# Serial substitutions in a nanobody against a Nudix hydrolase

The target was a Nudix hydrolase from Rhodobacterales.

Target sequence: MAALCHRGQGDAKEYLLVTSRDTGRWIIPKGWPIRGLSSNETALQEAWEEAGVTKGRASERPIGMYTYQKRRDTGLCIPVETLVYSVSVAEVADEFPEVEERTRKWVNAADAAEMVQEPELKAILRDQ

Starting nanobody, numbered sequentially along the chain: QVQLVESGGGLVQAGGSLRLSCAASRRASSLRESAWFRQAPGKEREFVAKIGLRDGITTYGDSVKGRFTISRDKGKNTVYLQMDSLKPEDTAVYYCAAAHIVWESVRPALYNYWGQGTQVTVSS

Folding the sequences together gives this model.
């Protein structure tokens, strides 16, 4: 599950990107299903862990999906399909679980689409 | 590591009052929501009340609305549950819980930290 976190309205609308831990590439917060949480709750939980989102509203249904390549320590890459949930963010914290491992950045949709690598994720961002 | 410690439980007659406390021992500044749950013997944990630790917004379970009040003392990192007009059906172990996220739902799986519980017994 992935969280497309956003704040603001109109031309001021911004999207939250984080760096991946392995390569430092720009991604959106994402993770595996969490026991006891629905898919949109999982997306919000990952947004907390990876980007410090403490308050937001995740959409009930996904707004899209993309596939990314996950590199293992062995060098093997596996494709991972990820559902994307829209998250309107009300609060972020400066201290969060992965703050020392990741950089976070708020950018407009056009810049976000250029910064991420996955074609389907670029398309989602360009539709924003 | 966040530790939560409940206190204030005990035996009280029906119609009486109790005030429960939940103290966070450290890292309370990273918490965003606190909740009370209760569990009677043979039953699942039931939501009682929650409070947003930044915005102060409260939500109550239907069975306690109007009788229980949740509040917070920011200076002491402590959350309170004032229980008035107690009934025998309020008899349970009361648990304090906390999360780093302000949740729209109130299921136990949403909360990262739990206290050990404090017994509340309401005699008829």
């Amino acid at each position: 599950m992935a969280a497309l976190c956003h704040r603001g309205q109109g031309d001021a609308k911004e999207y939250l990107l984080v760096t991946s831990r392995d390569t430092g590439r720009w991604i959106i917060p994402k993770g595996w299903p969490i026991r006891g949480l629905s898919s949109n709750e999982t997306a919000l939980q990952e947004a907390w862990e990876e980007a410090g989102v403490t308050k937001g509203r995740a959409s009930e249904r996904p707004i899209g999906m993309y596939t990314y390549q996950k590199r293992r320590d062995t060098g093997l890459c596996i494709p991972v399909e990820t559902l994307v949930y829209s998250v309107s963010v009300a609060e972020v914290a400066d201290e969060f679980p992965e703050v020392e491992e990741r950089t976070r950045k708020w950018v407009n949709a056009a810049d976000a689409a250029e910064m991420v690598q996955e074609p389907e994720l670029k398309a989602i961002l360009r539709d924003q | 590591q966040v530790q939560l410690v409940e206190s204030g439980g005990g035996l009280v007659q029906a119609g009486g009052s109790l005030r429960l406390s939940c103290a966070a021992s450290r890292r309370a500044s990273s918490l965003r929501e606190s909740a009370w749950f209760r569990q009677a013997p043979g039953k699942e944990r039931e939501f009682v009340a929650k409070i947003g630790l930044r915005d102060g917004i409260t939500t109550y379970g239907d069975s306690v609305k109007g009788r229980f009040t949740i509040s917070r003392d920011k200076g002491k990192n402590t959350v309170y549950l004032q229980m008035d007009s107690l009934k025998p059906e309020d008899t349970a172990v009361y648990y304090c819980a906390a999360a780093h996220i302000v949740w729209e739902s109130v299921r136990p799986a949403l909360y990262n930290y739990w206290g050990q519980g404090t017994q509340v017994t309401v005699s008829s």

The structures and binding effects described here were all computed; none was measured.

## Trial 1: R to G at position 54, R to P at position 107, N to F at position 112

The starting design served as the reference. In its CDR3, the side chain of R107 hydrogen-bonded to the backbone of the target's G36 and formed a salt bridge with the target's E41. R54, in CDR2, only grazed the target's E91, and N112, in CDR3, only grazed Q45. According to the prediction, the triple variant would bind the target much worse than the reference, which was kept. The new residues could not be placed reliably, so their contacts are unknown. One likely factor is that proline has no charge to offer E41.

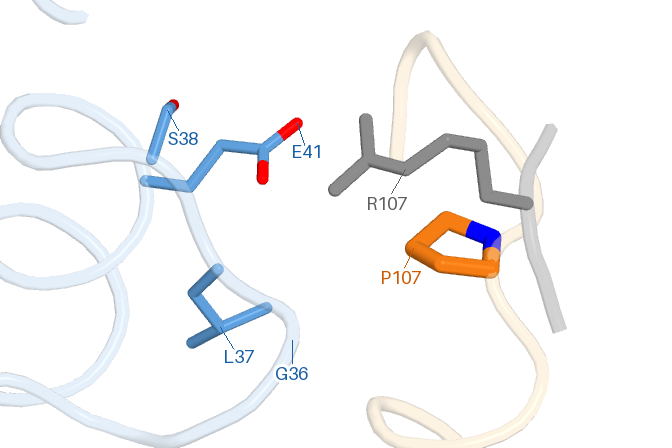
Close-up of R to P at position 107, with the old side chain in gray, the new one in orange and the target's G36, L37, S38 and E41 in blue. Only one of the repeated predictions is pictured each time, with dashes for its possible hydrogen bonds; the description keeps to bonds found in a majority of the models.

## Trial 2: G to E at position 52, E to Y at position 104

In the reference, G52 of CDR2 had no lasting contact with the target, while E104 of CDR3 formed a salt bridge with the target's R57. In simulations of the complex, the double variant was predicted to bind more favorably than the reference, and both substitutions were carried forward. E52 now formed a salt bridge with the target's K55, and Y104 packed against R57. The binder's D55 also came near the target's E91, a pairing of like charges. The new acid opposite K55 probably helped, but the trial did not separate the two changes.

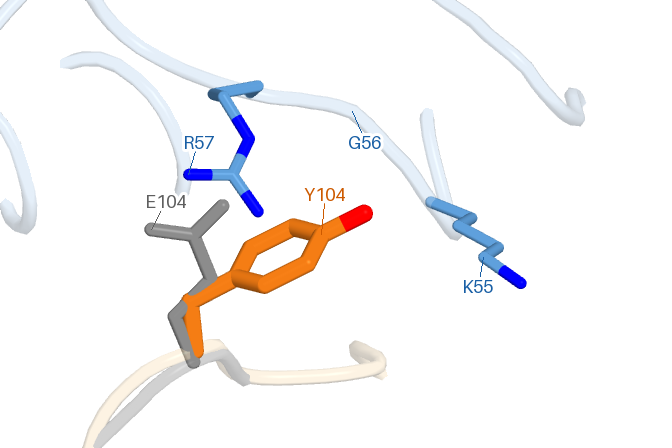
Close-up of E to Y at position 104, with the target's K55, G56 and R57.

## Trial 3: P to E at position 108, L to H at position 110, N to D at position 112

All three positions lie in CDR3. In the reference, L110 packed against the target's L37 and E41, N112 grazed Q45, and P108 had no steady contact. With these three substitutions adopted, the target was predicted to be held more tightly, and the variant became the reference. H110 both hydrogen-bonded to and packed on E41. Elsewhere, the binder's S105 gained a hydrogen bond to E41, and R107 packed against it. A polar side chain at position 110 plausibly suits acidic E41 better than leucine. E108 and D112 made no steady contacts, so any contribution from them is unexplained.

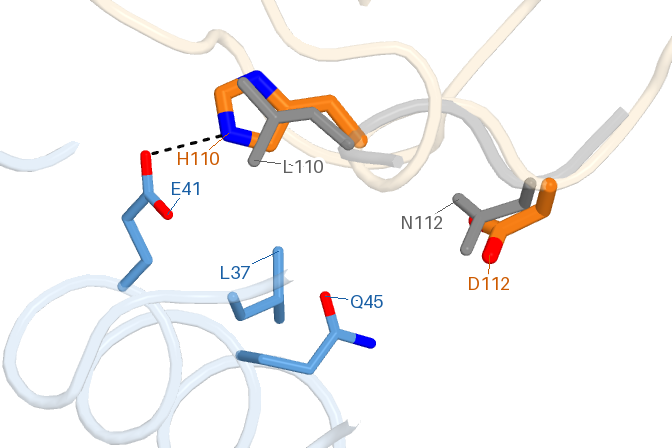
Close-up of L to H at position 110 and N to D at position 112, with the target's L37, E41 and Q45.

## Trial 4: V to Y at position 102, A to S at position 109

In the reference, V102 of CDR3 shared a backbone-to-backbone hydrogen bond with the target's strand residue T54 and packed on K55. A109, also in CDR3, packed on the target's G36. With both substitutions present, the binder's hold on the target was predicted to loosen greatly, so the reference stood. Y102 kept both of V102's contacts, and the side chain of S109 added a hydrogen bond to the backbone of G36. However, the binder's E52 lost its salt bridge with K55 and sat near E91, where like charges would repel. That may account for part of the drop; the contacts at the substituted positions do not.

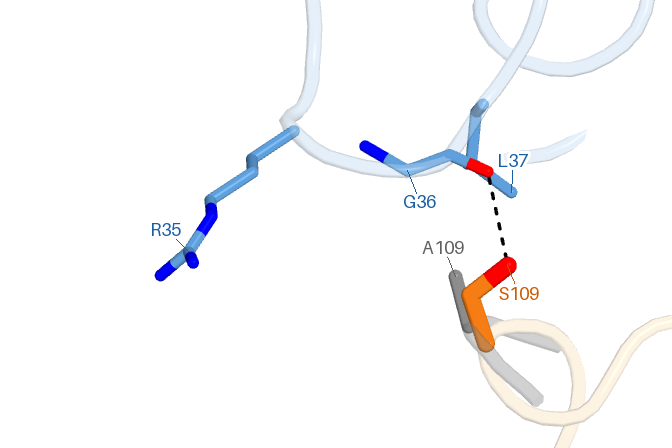
Close-up of A to S at position 109, with the target's R35, G36 and L37.

## Trial 5: H to T at position 100, S to P at position 105, R to P at position 107

In the reference, three CDR3 residues were engaged: H100 packed on the target's helix residue W48, S105 hydrogen-bonded to E41, and R107 packed on E41 and formed a salt bridge with it. The triple mutant was classified, by prediction, as strongly affinity-reducing, and none of its changes was kept. No trustworthy pose emerged from which to read new contacts. The loss of aromatic, charged and polar side chains together is a plausible cause, with no way to apportion it.

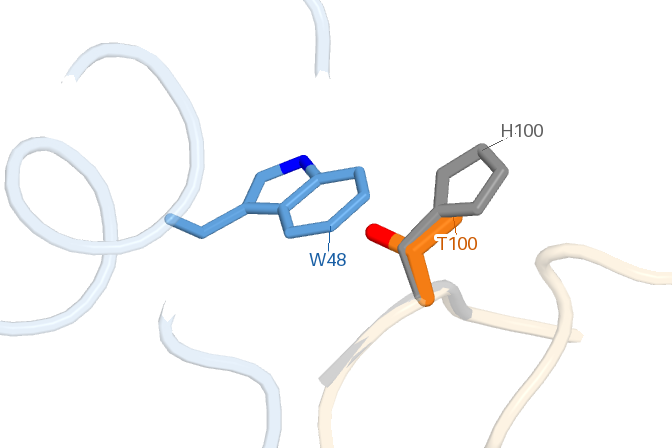
Close-up of H to T at position 100 beside the target's W48, with the variant laid onto the earlier design's pose.

## Trial 6: Y to E at position 104, S to G at position 105

This trial restored the starting residue at position 104. In the reference, Y104 packed on the target's R57, and S105 hydrogen-bonded to E41. According to the prediction, the double variant would bind the target better than the reference, and it became the new one. E104 packed on R57 and also formed a salt bridge with it, whereas G105 had no steady contact. The binder's A109 now packed on L37 as well. The regained charge pairing with R57 may have outweighed the lost hydrogen bond, though the effect of G105 was not isolated.

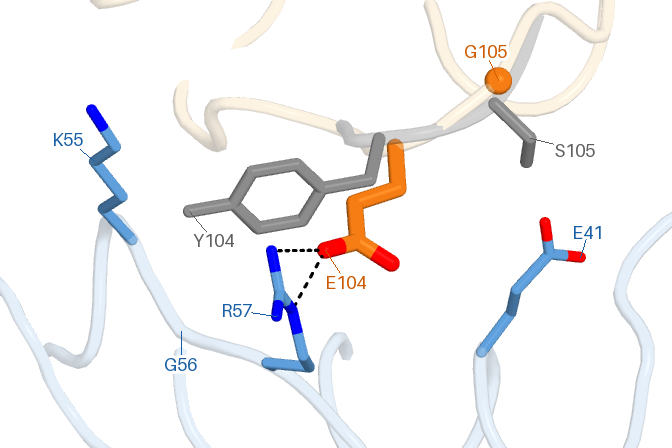
Close-up of Y to E at position 104 and S to G at position 105, with the target's E41, K55, G56 and R57.

## Trial 7: I to N at position 101, E to D at position 104, R to N at position 107

In the reference, I101 packed on the target's helix residues L44, Q45 and W48. E104 packed on R57 and formed a salt bridge with it, and R107 did the same with E41. In simulations of the complex, the triple variant was predicted to bind far less favorably than the reference, which was retained. N101 touched only W48, D104 kept the salt bridge but not the packing, and the side chain of N107 hydrogen-bonded to the backbone of G36 instead of engaging E41. The shared theme is probably lost greasy and charged contact, but the three effects cannot be separated.

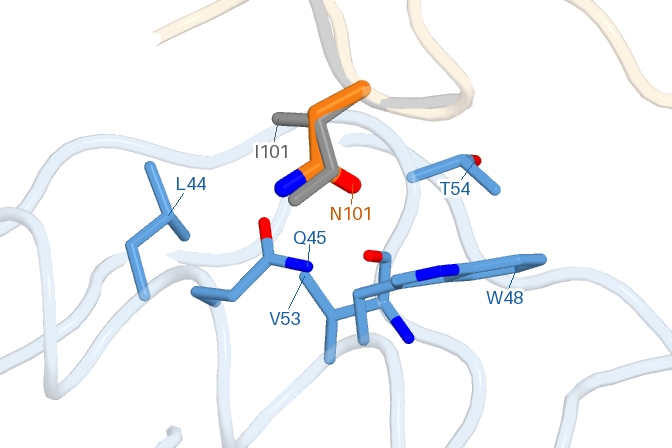
Close-up of I to N at position 101, with the target's L44, Q45, W48, V53 and T54.

## Trial 8: R to F at position 32, I to V at position 101

R32, in CDR1, packed on the target's T54 in the reference, and I101 packed on L44, Q45 and W48. Should both substitutions be adopted, the target was predicted to be held much more weakly, and the reference did not change. F32 still packed on T54, while V101 lost contact with Q45. The side chain of R107 gained a hydrogen bond to the backbone of G36, and A109 lost its packing on L37. Replacing a positive charge near the acidic E91 with a neutral ring is one possible reason.

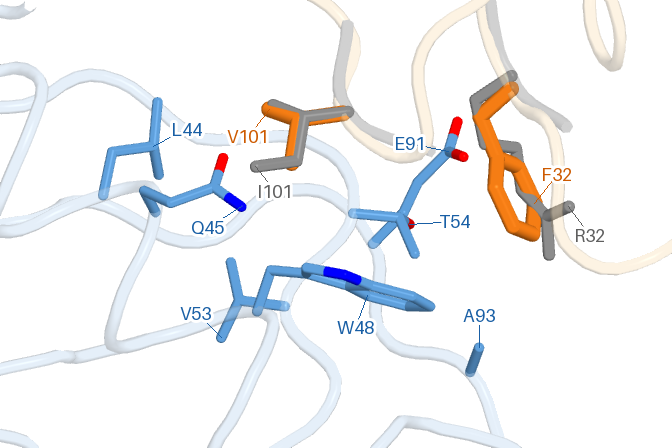
Close-up of I to V at position 101 and R to F at position 32, with the target's L44, Q45, W48, V53, T54, E91 and A93.

## Trial 9: D to N at position 55, V to S at position 102

In the reference, D55 of CDR2 formed a salt bridge with the target's K55. V102 contributed its backbone hydrogen bond with T54 and packed on K55. With this pair present, the binder's grip was expected to loosen, and neither change was carried forward. S102 preserved both contacts of V102, but N55 only brushed K55. Asparagine carries no charge, so the missing salt bridge is the likelier explanation.

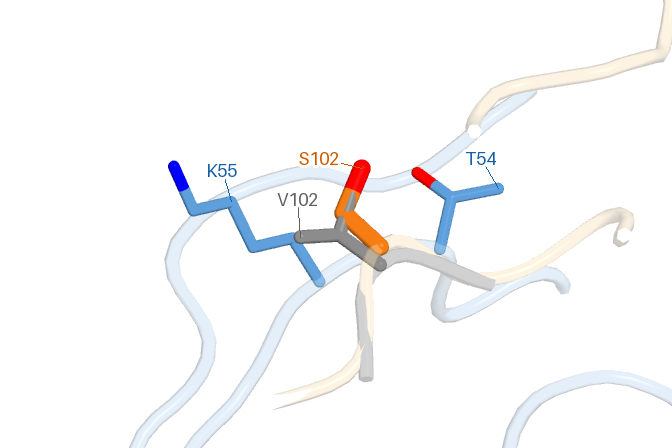
Close-up of V to S at position 102, with the target's T54 and K55.

## Trial 10: R to K at position 32, I to V at position 101

This pair repeated the valine of trial 8 with a different partner. In the reference, R32 packed on the target's T54 and I101 on L44, Q45 and W48. The computed classification was affinity-reducing, though less severely than in trial 8, and the reference remained. K32 still packed on T54, and V101 again missed Q45. Because V101 was common to both trials, the milder loss suggests that position 32 tolerates lysine better than phenylalanine, perhaps because lysine keeps the positive charge.

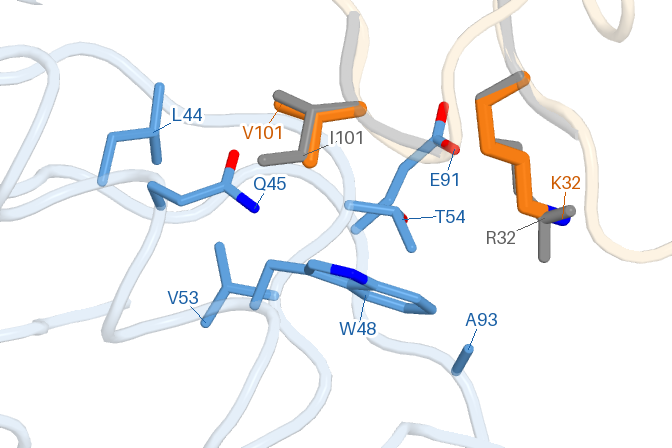
Close-up of I to V at position 101 and R to K at position 32, with the target's L44, Q45, W48, V53, T54, E91 and A93.

## Trial 11: E to V at position 104, R to W at position 107

Both CDR3 residues were charged in the reference: E104 packed on and formed a salt bridge with the target's R57, as R107 did with E41. According to the prediction, the double variant would bind the target much worse than the reference, which stayed in place. Its pose was too uncertain to assign new contacts. Neither valine nor tryptophan can form a salt bridge, which probably matters here.

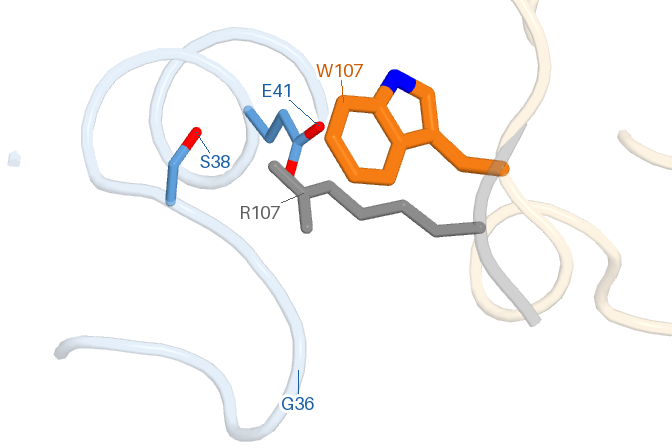
Close-up of R to W at position 107, with the target's G36, S38 and E41.

## Trial 12: E to D at position 52, H to F at position 100, W to I at position 103

In the reference, E52 formed a salt bridge with the target's K55, H100 packed on W48, and W103 packed on E41, L44 and Q45. In simulations of the complex, the triple variant was predicted to bind far less favorably than the reference, and the changes were dropped. Again, no dependable placement was obtained. Isoleucine is smaller than tryptophan and may cover less of the helix, but the trial cannot single out position 103.

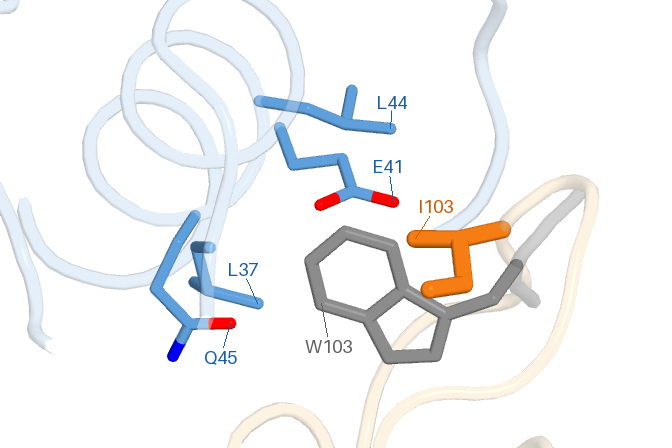
Close-up of W to I at position 103, with the target's L37, E41, L44 and Q45.

## Trial 13: R to S at position 54, I to V at position 101, H to F at position 110

In the reference, R54 formed a salt bridge with the target's E91, I101 packed on L44, Q45 and W48, and H110 hydrogen-bonded to and packed on E41. With these changes, the target was predicted to be held much more weakly, so the reference stood. S54 made no steady contact, and V101 lost Q45. F110 packed on L37 and E41 without the hydrogen bond, and A109 no longer packed on L37. The lost charge pairing at E91 is a plausible contributor among several.

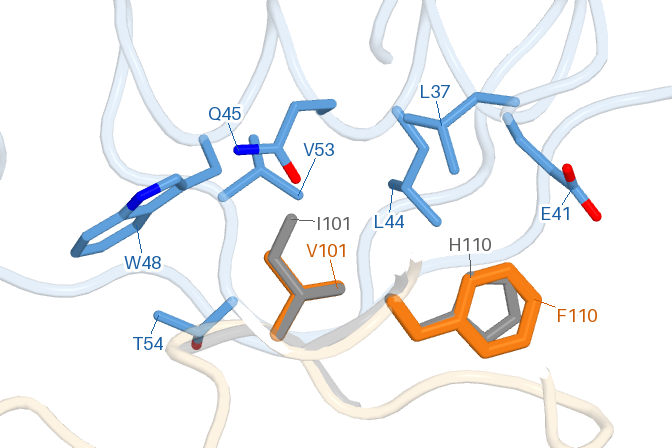
Close-up of I to V at position 101 and H to F at position 110, with the target's L37, E41, L44, Q45, W48, V53 and T54.

## Trial 14: E to Y at position 52, H to D at position 110

In the reference, E52 formed a salt bridge with the target's K55, and H110 hydrogen-bonded to and packed on E41. Given both substitutions, the binder's hold was predicted to loosen greatly, and the reference was unchanged. The new contacts could not be resolved with any confidence. Aspartate would place a negative charge near the negative E41, a likely source of repulsion.

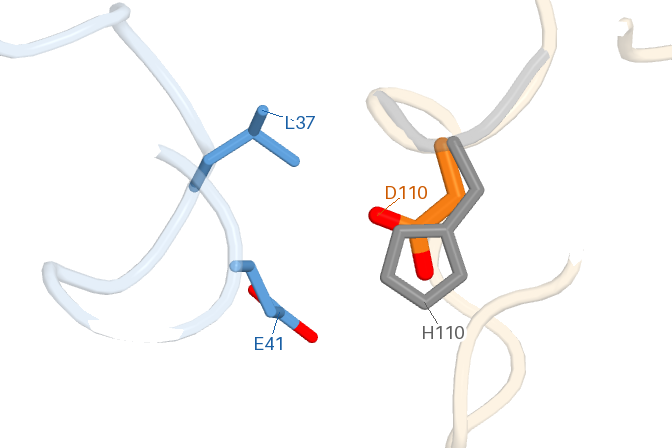
Close-up of H to D at position 110 beside the target's L37 and E41, with the variant laid onto the earlier design's pose.

## Trial 15: H to L at position 100, H to L at position 110

The second substitution restored the starting residue at position 110. In the reference, H100 packed on the target's W48, and H110 hydrogen-bonded to and packed on E41. The predicted classification was affinity-reducing, and both histidines were kept. L100 still packed on W48 and L110 on E41, but the latter's hydrogen bond was gone. Nearby, I101 exchanged Q45 for T54, R107 traded its packing on E41 for a side-chain hydrogen bond to the backbone of G36, and A109 left L37. Leucine's lack of polarity opposite E41 may explain part of the loss.

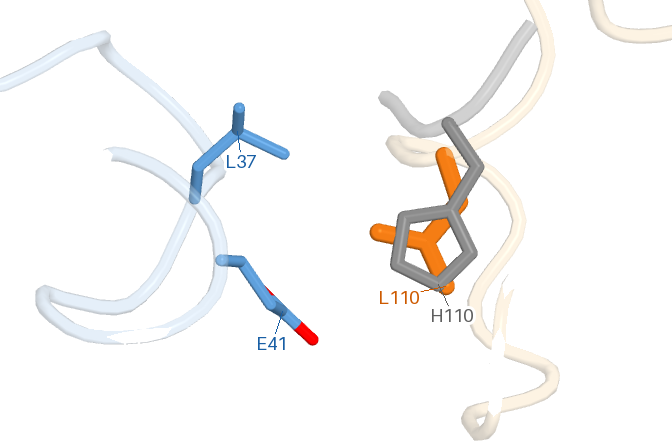
Close-up of H to L at position 110, with the target's L37 and E41.

## Trial 16: E to Y at position 52, V to I at position 102

In the reference, E52 formed a salt bridge with the target's K55, while V102 packed on K55 and shared a backbone hydrogen bond with T54. According to the prediction, this variant would bind the target much worse than the reference, which was kept. I102 reproduced V102's contacts. Y52 hydrogen-bonded to E91 instead of pairing with K55, and D55 lost its own salt bridge with K55. R107 and A109 also shifted, losing their packing on E41 and L37. The missing negative charge opposite K55 is the most evident deficit.

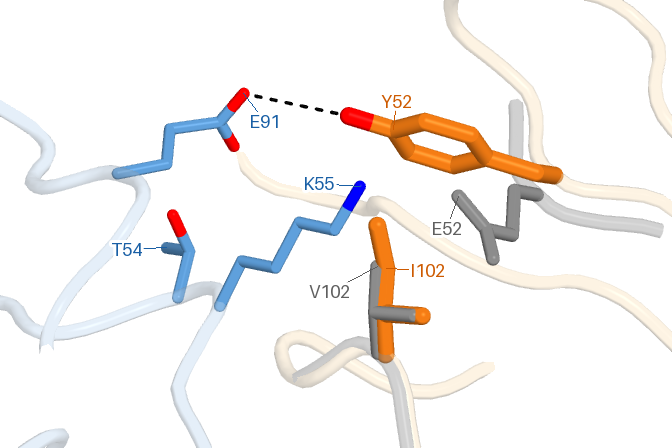
Close-up of V to I at position 102 and E to Y at position 52, with the target's T54, K55 and E91.

## Trial 17: E to K at position 52, D to L at position 55

In the reference, both CDR2 acids formed salt bridges with the target's K55. In simulations of the complex, the double variant was predicted to bind far less favorably than the reference, and neither change was adopted. K52 and L55 made no steady contacts, and E104 lost its packing on R57. Lysine would be expected to repel K55, and leucine cannot pair with it.

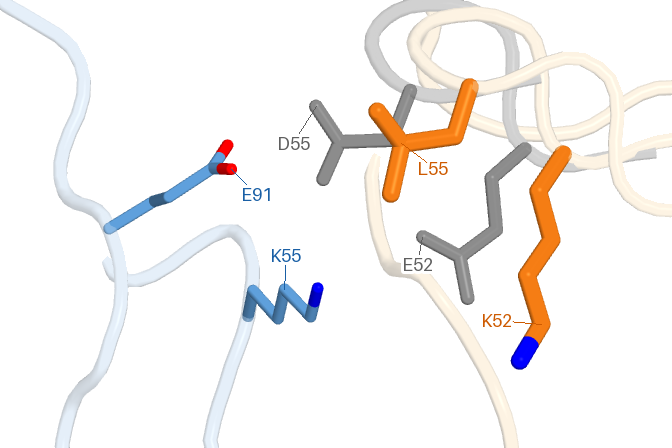
Close-up of D to L at position 55 and E to K at position 52, with the target's K55 and E91.

## The final design

The best design was therefore the reference set in trial 6. It differed from the start by E52, G105, E108, H110 and D112, with the original E104 restored, and was predicted to bind far better than the starting design.

Final sequence: QVQLVESGGGLVQAGGSLRLSCAASRRASSLRESAWFRQAPGKEREFVAKIELRDGITTYGDSVKGRFTISRDKGKNTVYLQMDSLKPEDTAVYYCAAAHIVWEGVREAHYDYWGQGTQVTVSS

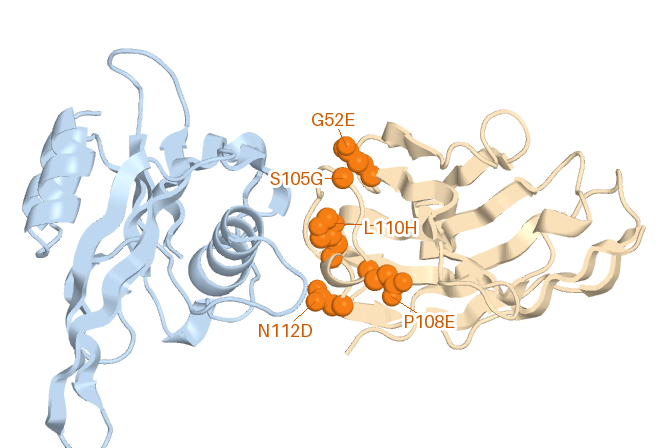
The whole final complex, with the target in pale blue, the binder in pale orange and the side chains that differ from the start as orange spheres.

## What this target wants from a binder

The predictions favor matching the target's charges. Its K55 calls for acids at binder positions 52 and 55, and its R57 for glutamate at 104. Its E41 favors arginine at 107 and histidine at 110, and its E91 favors arginine at 54. At position 32, a positive charge seems preferable to phenylalanine.

The target's helix, through L44, Q45 and W48, favors a greasy isoleucine at 101 and a broad tryptophan at 103. Histidine at 100 was predicted to fare better against W48 than the alternatives tried. Valine at 102 and alanine at 109 are also best kept, though contacts alone do not show why.

The changes to avoid are those that remove or reverse these charges, put proline at 107, or trim the side chain at 101. All were tested in company, so the share owed to each remains uncertain, as do the roles of G105, E108 and D112.